# Reshaping an antibody Fv against HPr

A histidine on a surface loop is the landmark of this site on the phosphocarrier protein HPr from Bacillota, where it relays a phosphoryl group during sugar uptake. The binder was an antibody Fv, and each trial altered the best design so far, called the incumbent. All structures and outcomes were computed, not measured.

Target: MEKVTVTVVNAVGLHARPASLLTKLVKGFECDIEVYKNGNDNKRHQPKSILSIMALGAVQGDKLTFEAKGKDEKEAIKAIEDFVRNGCGE

Starting Fv: VH: EVQLVESGGGLVQPGRSLRLSCTASGFTFSDYAMDWVRQAPGKGLEWVAEILIKEDNYHTEYAESVKGRFTISRDDSKSIVYLQMNSLRTEDTALYYCTRLRLELIDDYSLAYFDVWGKGTTVTVSS VL: DIQMTQSPSSVSASVGDRVTITCRASQSISDYLNWYQQKPGKAPKLLIYKATSLESGVPSRFSGSGSGTDFTLTISSLQPEDFASYFCQQLSAYPWTFGGGTKVEME

The two are predicted to dock like this:
């Protein structure tokens, strides 16, 4: 299992467009991926589902923790970290 | 034929509870997020609640006006979505529609809209 | 929450008139905006999705435009069956929100 915590930097957070881009990115990996925000690991969301990501309600400044389990877990976490740090395609 | 049929509406006093049901047919119910949308007499549409699918852990979302009082749930084996409405207020008086949310991911975009609506069930909250 | 301000709240028009309805979002919703038509006593019906795309079976006299915060629904030549209420809706972020509606009525 690999994980990373990243801060949302884009102004609108994970609205429909950045959520769609994140979902497209993570669907390219075979591993199982979950996300939670601000340390609330009881409320986990599935980044492979755009509605689940939008329901996370992430806004600028939120800290997101992604956990990946599977053969491509390291590649997935790296790609996710880079994507979020660069403003979620915004 | 894709259909949504709401039931359970009625006249209730403020502070009481009511449970709405919506029976789905003609499609694979477990594949779709389901919503409740309401419309007060002579007024516009207000989204109330949504429940996601099993793969999304049945996650729920609520309008602020109903949060803490209403609970959306679903039974995929019966193809029914429910709305449990507690601590009802006169402001909750409305026609309650059950809706299906259609979501498609096409390239870098999603398409989302309510593509199937029931006829609604009327809830009247009055003293 | 994203507020949707729809105007006008009502318009009186005649058959053949051009009718323009606007929606303004309180923050950018890109093009994640839908338009619905609702006739009296009926459930809403989708007209336009993704701001500009006509739903199947919707007459070409209906058109949508805009992105970001400002959106327009246009009926190029009003027909008798177009007297109805119209609602915009954003699906960019929870909670999903509708505009207040525009009633198009015969005058």
């Amino acid at each position: 299992m690999e994980k990373v915590t990243v801060t949302v930097v884009n102004a609108v957070g994970l609205h429909a467009r950045p959520a769609s881009l994140l979902t497209k990115l993570v669907k390219g990996f075979e591993c199982d991926i979950e996300v939670y925000k601000n340390g609330n690991d009881n409320k986990r969301h599935q980044p492979k589902s755009i509605l689940s990501i939008m329901a996370l309600g992430a806004v600028q400044g939120d800290k997101l923790t992604f956990e990946a389990k599977g053969k491509d877990e390291k590649e997935a976490i790296k790609a996710i970290e880079d994507f979020v740090r660069n403003g979620c395609g915004e | 034929e894709v259909q949504l049929v709401e039931s359970g509406g009625g006249l209730v006093q403020p502070g009481r509870s009511l449970r709405l049901s919506c029976t789905a047919s003609g499609f694979t119910f477990s594949d779709y997020a389901m919503d409740w949308v309401r419309q007060a007499p002579g007024k516009g549409l207000e989204w109330v609640a949504e429940i996601l699918i099993k793969e999304d852990n049945y996650h729920t979302e609520y309008a602020e006006s109903v949060k803490g009082r209403f609970t959306i749930s679903r039974d995929d084996s019966k193809s029914i979505v429910y709305l449990q409405m507690n601590s009802l207020r006169t402001e909750d008086t409305a026609l309650y529609y059950c809706t299906r949310l259609r979501l498609e991911l096409i390239d870098d975009y999603s398409l989302a809209y309510f593509d199937v609506w029931g006829k609604g069930t009327t809830v009247t909250v009055s003293s | 929450d994203i507020q949707m301000t729809q105007s006008p709240s009502s318009v009186s028009a005649s058959v053949g008139d051009r009718v323009t309805i606007t929606c303004r979002a309180s923050q950018s919703i890109s093009d994640y905006l839908n338009w619905y038509q609702q006739k009296p006593g009926k459930a809403p019906k989708l007209l336009i999705y993704k701001a500009t795309s006509l739903e199947s079976g919707v007459p070409s006299r209906f058109s949508g435009s805009g992105s970001g915060t400002d959106f327009t629904l246009t009926i190029s030549s009003l027909q008798p069956e177009d007297f109805a209420s119209y609602f915009c809706q954003q699906l960019s972020a929870y909670p999903w929100t509708f505009g207040g509606g525009t009633k198009v009525e015969m005058e």

Numbering is sequential along each chain and follows no antibody scheme. Binder residues are marked VH or VL, and unmarked ones belong to HPr.

## Trial 1: VH Asp108→Arg

VH Asp108, in CDR-H3, formed a salt bridge with HPr Lys24. With arginine in its place, predicted affinity fell sharply. The new positive charge lay close to Arg17, and VH Tyr109 lost its hydrogen bond to that residue. The replacement probably exchanged an attraction for a repulsion.

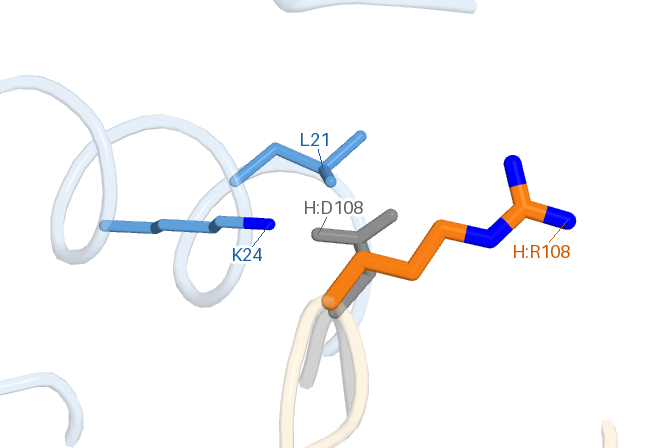
VH Asp108→Arg near Leu21 and Lys24, with the old side chain gray, the new one orange and HPr residues blue. Throughout, dashed lines are the polar contacts of just the one model drawn; the discussion ignores those that don't recur across predictions.

## Trial 2: VL Ser92→Tyr

Tyrosine replaced VL Ser92, a CDR-L3 residue hydrogen-bonded to Ala16, backbone to backbone. This was expected to hurt binding. The ring rested against His15, but the backbone bond disappeared, and VH Asp108 switched its salt bridge from Lys24 to Arg17. A bulky side chain may disturb the close approach that two backbones need.

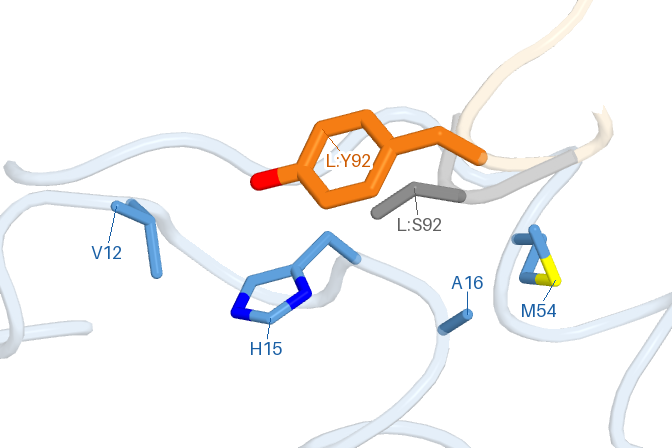
VL Ser92→Tyr with HPr Val12, His15, Ala16 and Met54.

## Trial 3: VL Tyr32→Glu and VL Ser92→Tyr

The same tyrosine replacement was paired with glutamate at VL Tyr32, whose CDR-L1 ring lay against Ala16 and Arg17. Predicted affinity fell. VL Glu32 touched only Ala16, while VL Tyr92 hydrogen-bonded to His15 and again lacked the backbone bond. That tyrosine had been unfavorable alone, so the glutamate could not be singled out for blame.

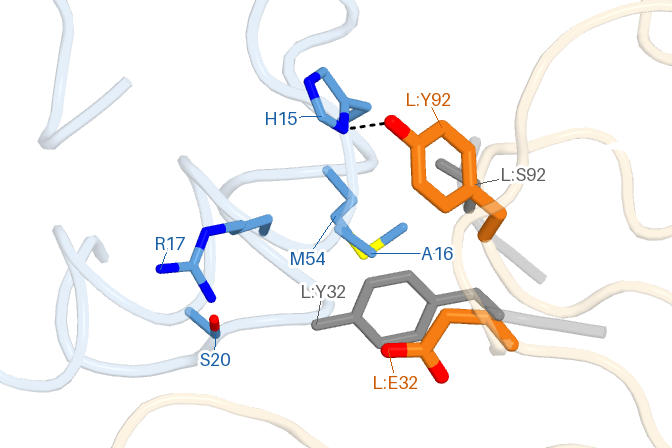
VL Tyr32→Glu and VL Ser92→Tyr around HPr His15, Ala16 and Arg17.

## Trial 4: VH Asn57→Leu and VL Tyr94→Asp

Leucine replaced VH Asn57, which grazed Arg44 and Gln46 from CDR-H2, and aspartate replaced VL Tyr94, which covered Met54 and Ala55 from CDR-L3. The pair was expected to hurt binding badly. The complex could not be modelled reliably, leaving no contacts to interpret. Putting a charge against a nonpolar patch is a plausible cause, although neither replacement was tried alone.

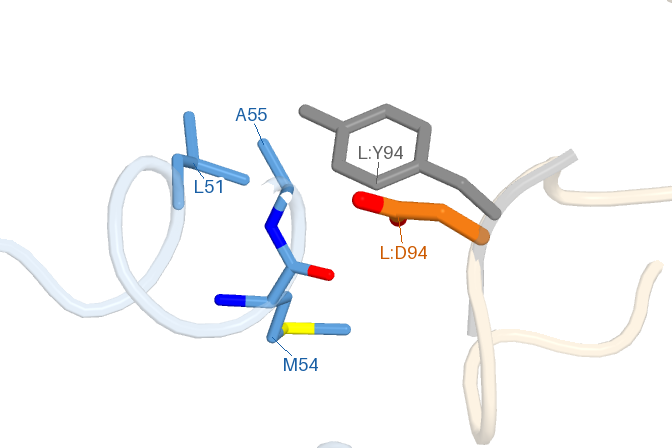
VL Tyr94→Asp, laid onto the incumbent's pose, beside HPr Leu51, Met54 and Ala55.

## Trial 5: VL Tyr32→Arg

Arginine took the place of the VL Tyr32 ring over Ala16 and Arg17. Predicted affinity dropped, and the starting design remained the incumbent. The arginine kept the Ala16 contact and hydrogen-bonded to Ser20, but no longer lay against Arg17, which also lost its bond to VH Tyr109. Positive charge was probably unwelcome so near Arg17.

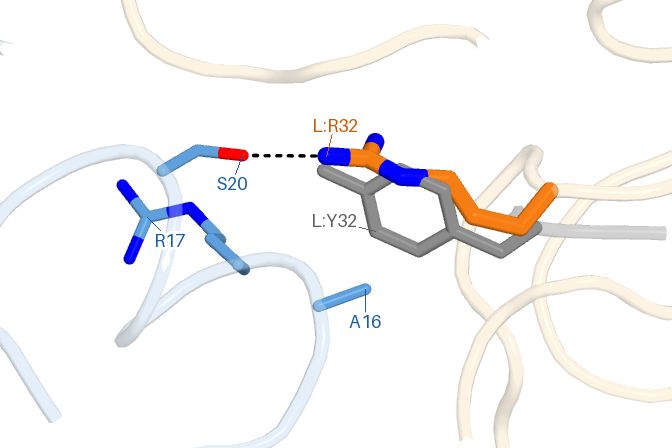
VL Tyr32→Arg with HPr Ala16, Arg17 and Ser20.

## Trial 6: VH Leu103→Val

VH Leu103, in CDR-H3, contacted the helical residues Ile50 and Leu51. On shortening it to valine, predicted affinity rose, and the variant became the incumbent.

Valine retained only Leu51, but nearby VH Leu105 now settled against Ser20, Thr23 and Lys27. The smaller side chain may have let the loop sit differently, outweighing the loss of both the VH Asp108 salt bridge to Lys24 and the VH Tyr109 bond to Arg17.

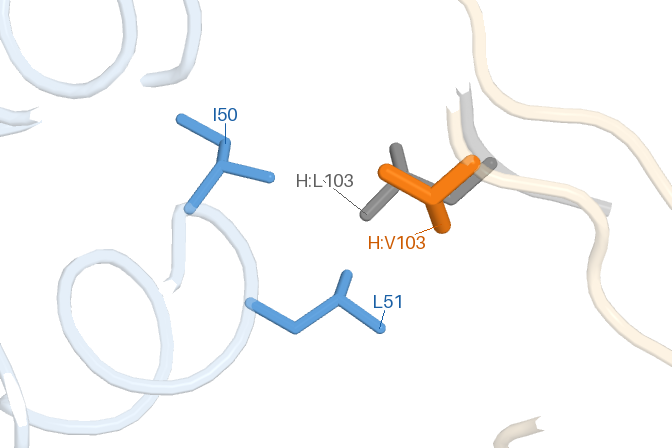
VH Leu103→Val beside HPr Ile50 and Leu51.

## Trial 7: VH Asn57→Tyr

VH Asn57, still only brushing Arg44 and Gln46, became tyrosine. Predicted affinity held level, and the incumbent stayed. The ring met Arg44 and His45, and the residue hydrogen-bonded to Glu34, showing that extra contacts need not improve a design.

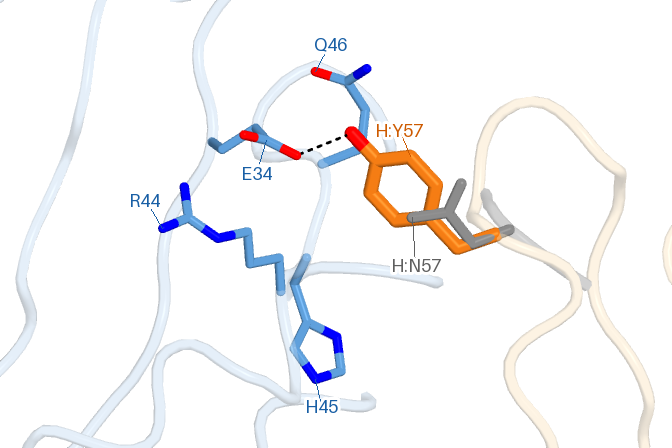
VH Asn57→Tyr among HPr Glu34, Arg44, His45 and Gln46.

## Trial 8: VL Tyr32→Glu

Glutamate was now tried alone at VL Tyr32, the neighbor of Ala16 and Arg17. It made little difference to predicted affinity and was not kept. It still touched Ala16 and formed hydrogen bonds to His15 and the Arg17 backbone. These perhaps offset the missing ring and the loss of CDR-H3 contacts with Ser20 and Lys27.

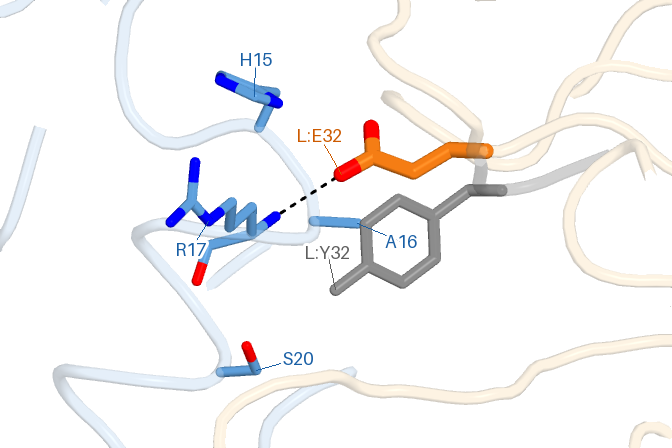
VL Tyr32→Glu with HPr His15, Ala16, Arg17 and Ser20.

## Trial 9: VH Tyr109→Gly

In the incumbent, VH Tyr109 of CDR-H3 made only glancing contact with Ser20. Replacing it with glycine raised predicted affinity greatly, and this design took over.

Glycine itself hardly reached Arg17 or Ser20. However, VH Val103 gained Ile50, and VH Leu105 gained Lys24 and Ile50 while leaving Thr23; VH Asp108 also parted from Leu21. Glycine removes bulk and permits unusual backbone angles, and either property could have improved the loop's fit.

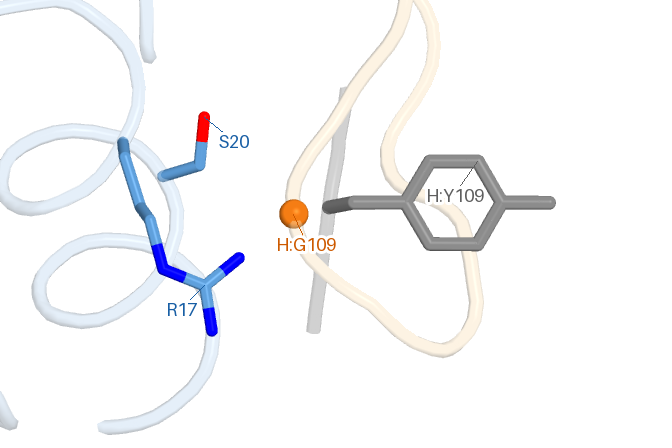
VH Tyr109→Gly near HPr Arg17 and Ser20.

## Trial 10: VH Ala33→Leu

VH Ala33, in CDR-H1, lay just within reach of Leu51. Enlarging it to leucine brought a steep fall in predicted affinity. The new side chain pressed against Leu51, while VH Val103 lost Ile50. Since VH Leu52, VH Leu101 and VH Val103 already gathered around Leu51, crowding is a likely explanation.

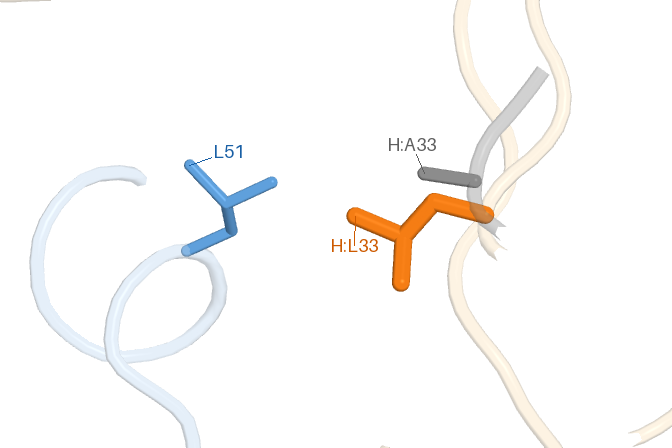
VH Ala33→Leu next to HPr Leu51.

## Trial 11: VL Ser30→Asp and VL Leu91→Val

Aspartate replaced VL Ser30, which skimmed Arg17 from CDR-L1, and valine replaced VL Leu91, in light contact with Ala16 and Met54 from CDR-L3. Together they were expected to help binding, and both were carried forward.

VL Asp30 lay against Arg17, whereas VL Val91 remained marginal. Elsewhere, VH Leu105 regained Thr23 and VH Ser110 lost a hydrogen bond to Ser20. Opposite charges may explain the gain, but no salt bridge was modelled and neither replacement was isolated.

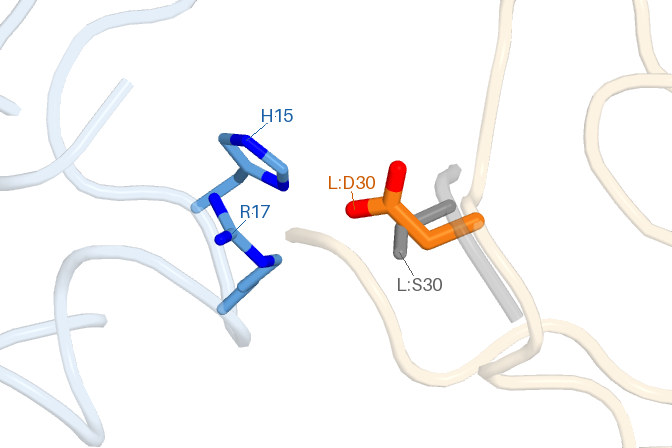
VL Ser30→Asp with HPr His15 and Arg17.

## Trial 12: VH Leu105→Tyr and VH Gly109→Ala

VH Leu105, spanning Ser20, Thr23, Lys24 and Lys27, became tyrosine, and VH Gly109, on the fringe of Ser20 and Lys24, became alanine. Predicted affinity declined.

The tyrosine found no stable contact, and the backbones of VH Ile106 and VH Asp107 lost their hydrogen bonds to Lys24. The returning VH Asp108 salt bridge and new VH Ser110 contacts apparently did not compensate. Added bulk at either position could have shifted the loop.

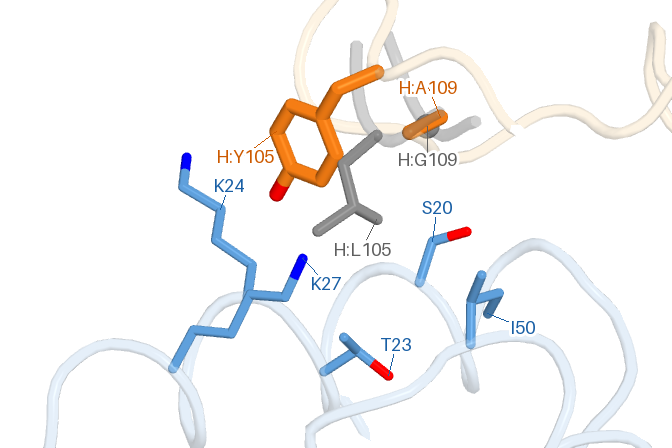
VH Leu105→Tyr and VH Gly109→Ala with HPr Ser20, Thr23, Lys24, Lys27 and Ile50.

## Trial 13: VL Tyr32→Glu

VL Tyr32 still rested on Ala16 and Arg17 when glutamate was tried again, now with VL Asp30 nearby. Predicted affinity was essentially unchanged, so tyrosine stayed. The hydrogen bonds to His15 and the Arg17 backbone reappeared, suggesting that polar bonds can substitute for ring packing here.

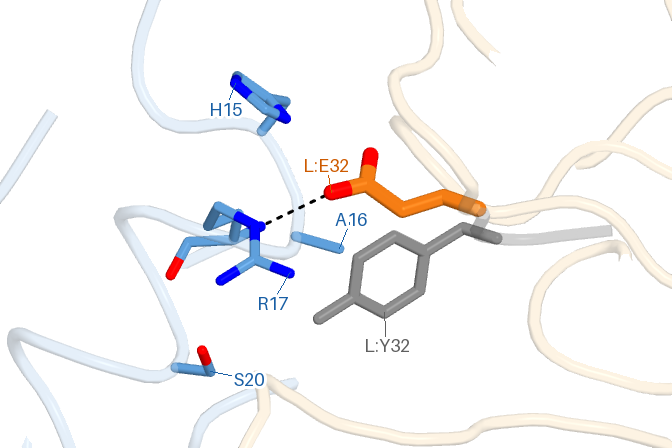
VL Tyr32→Glu beside HPr His15, Ala16, Arg17 and Ser20.

## Trial 14: VH Asn57→Gln

VH Asn57 by now hydrogen-bonded to the Arg44 backbone. Glutamine, one carbon longer, was expected neither to help nor to hurt, and was not adopted. It lost that bond, but VH His59 left Ala55 and bonded to the Arg44 backbone and His45, possibly making up the difference.

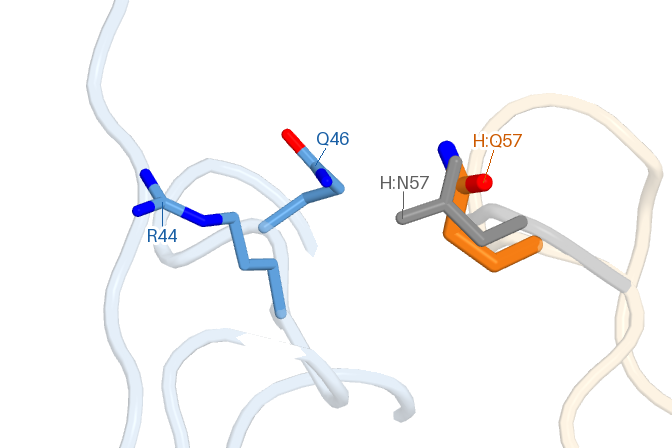
VH Asn57→Gln near HPr Arg44 and Gln46.

## Trial 15: VH Leu105→Gln

Glutamine replaced VH Leu105 on the helix face bearing Ser20, Thr23, Lys24 and Lys27. Predicted affinity stayed about the same, and the incumbent stood. Glutamine hydrogen-bonded to the Ser20 backbone and lay against Lys24 and Ile50, which may have balanced the loss of the loop's backbone bonds to Lys24.

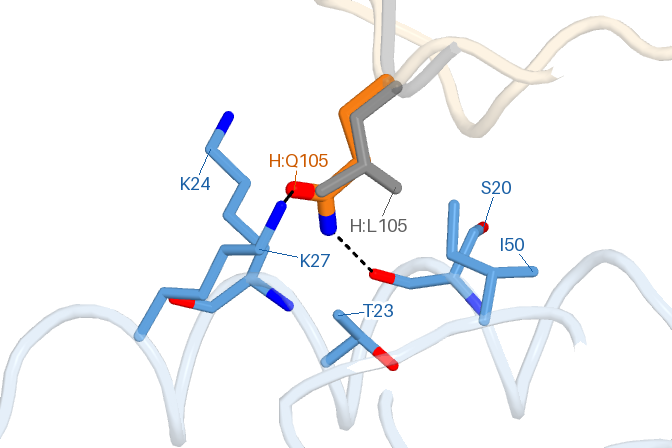
VH Leu105→Gln with HPr Ser20, Thr23, Lys24, Lys27 and Ile50.

## The resulting design

The best design came from trial 11 and carried VH Leu103→Val, VH Tyr109→Gly, VL Ser30→Asp and VL Leu91→Val. Its predicted affinity was far above that of the start, and its interface was modelled with confidence.

Final Fv: VH: EVQLVESGGGLVQPGRSLRLSCTASGFTFSDYAMDWVRQAPGKGLEWVAEILIKEDNYHTEYAESVKGRFTISRDDSKSIVYLQMNSLRTEDTALYYCTRLRVELIDDGSLAYFDVWGKGTTVTVSS VL: DIQMTQSPSSVSASVGDRVTITCRASQSIDDYLNWYQQKPGKAPKLLIYKATSLESGVPSRFSGSGSGTDFTLTISSLQPEDFASYFCQQVSAYPWTFGGGTKVEME

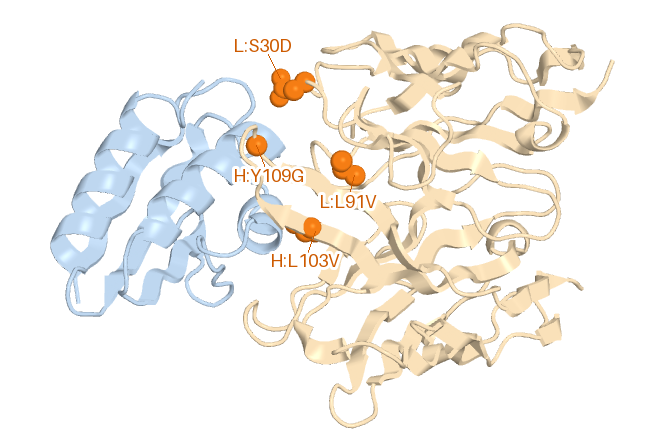
The whole final complex, with HPr pale blue, the Fv pale orange and side chains that differ from the start as orange spheres.

## What HPr wants from a binder

The predictions favored nonpolar side chains at the center: VH Leu52, VH Leu101 and VH Val103 around Leu51, and the rings of VL Tyr94 and VL Trp96 on Met54. Hydrogen bonds framed this patch, from VH Asp56 to Ser49 and between the backbones of VL Ser92 and Ala16.

In CDR-H3, they favored compact VH Val103 and flexible VH Gly109, with leucine or glutamine at VH 105 against the Lys24 helix. Near Arg17, VL 32 accepted tyrosine or glutamate, and VL Asp30 was favored in combination with VL Val91. VH 57 tolerated asparagine, glutamine or tyrosine.

The predictions argued against positive charge near Arg17 and against bulk at VH 33 or VL 92. On the weaker evidence of paired replacements, they also discouraged aspartate at VL 94 and enlarging VH 105 and VH 109 together.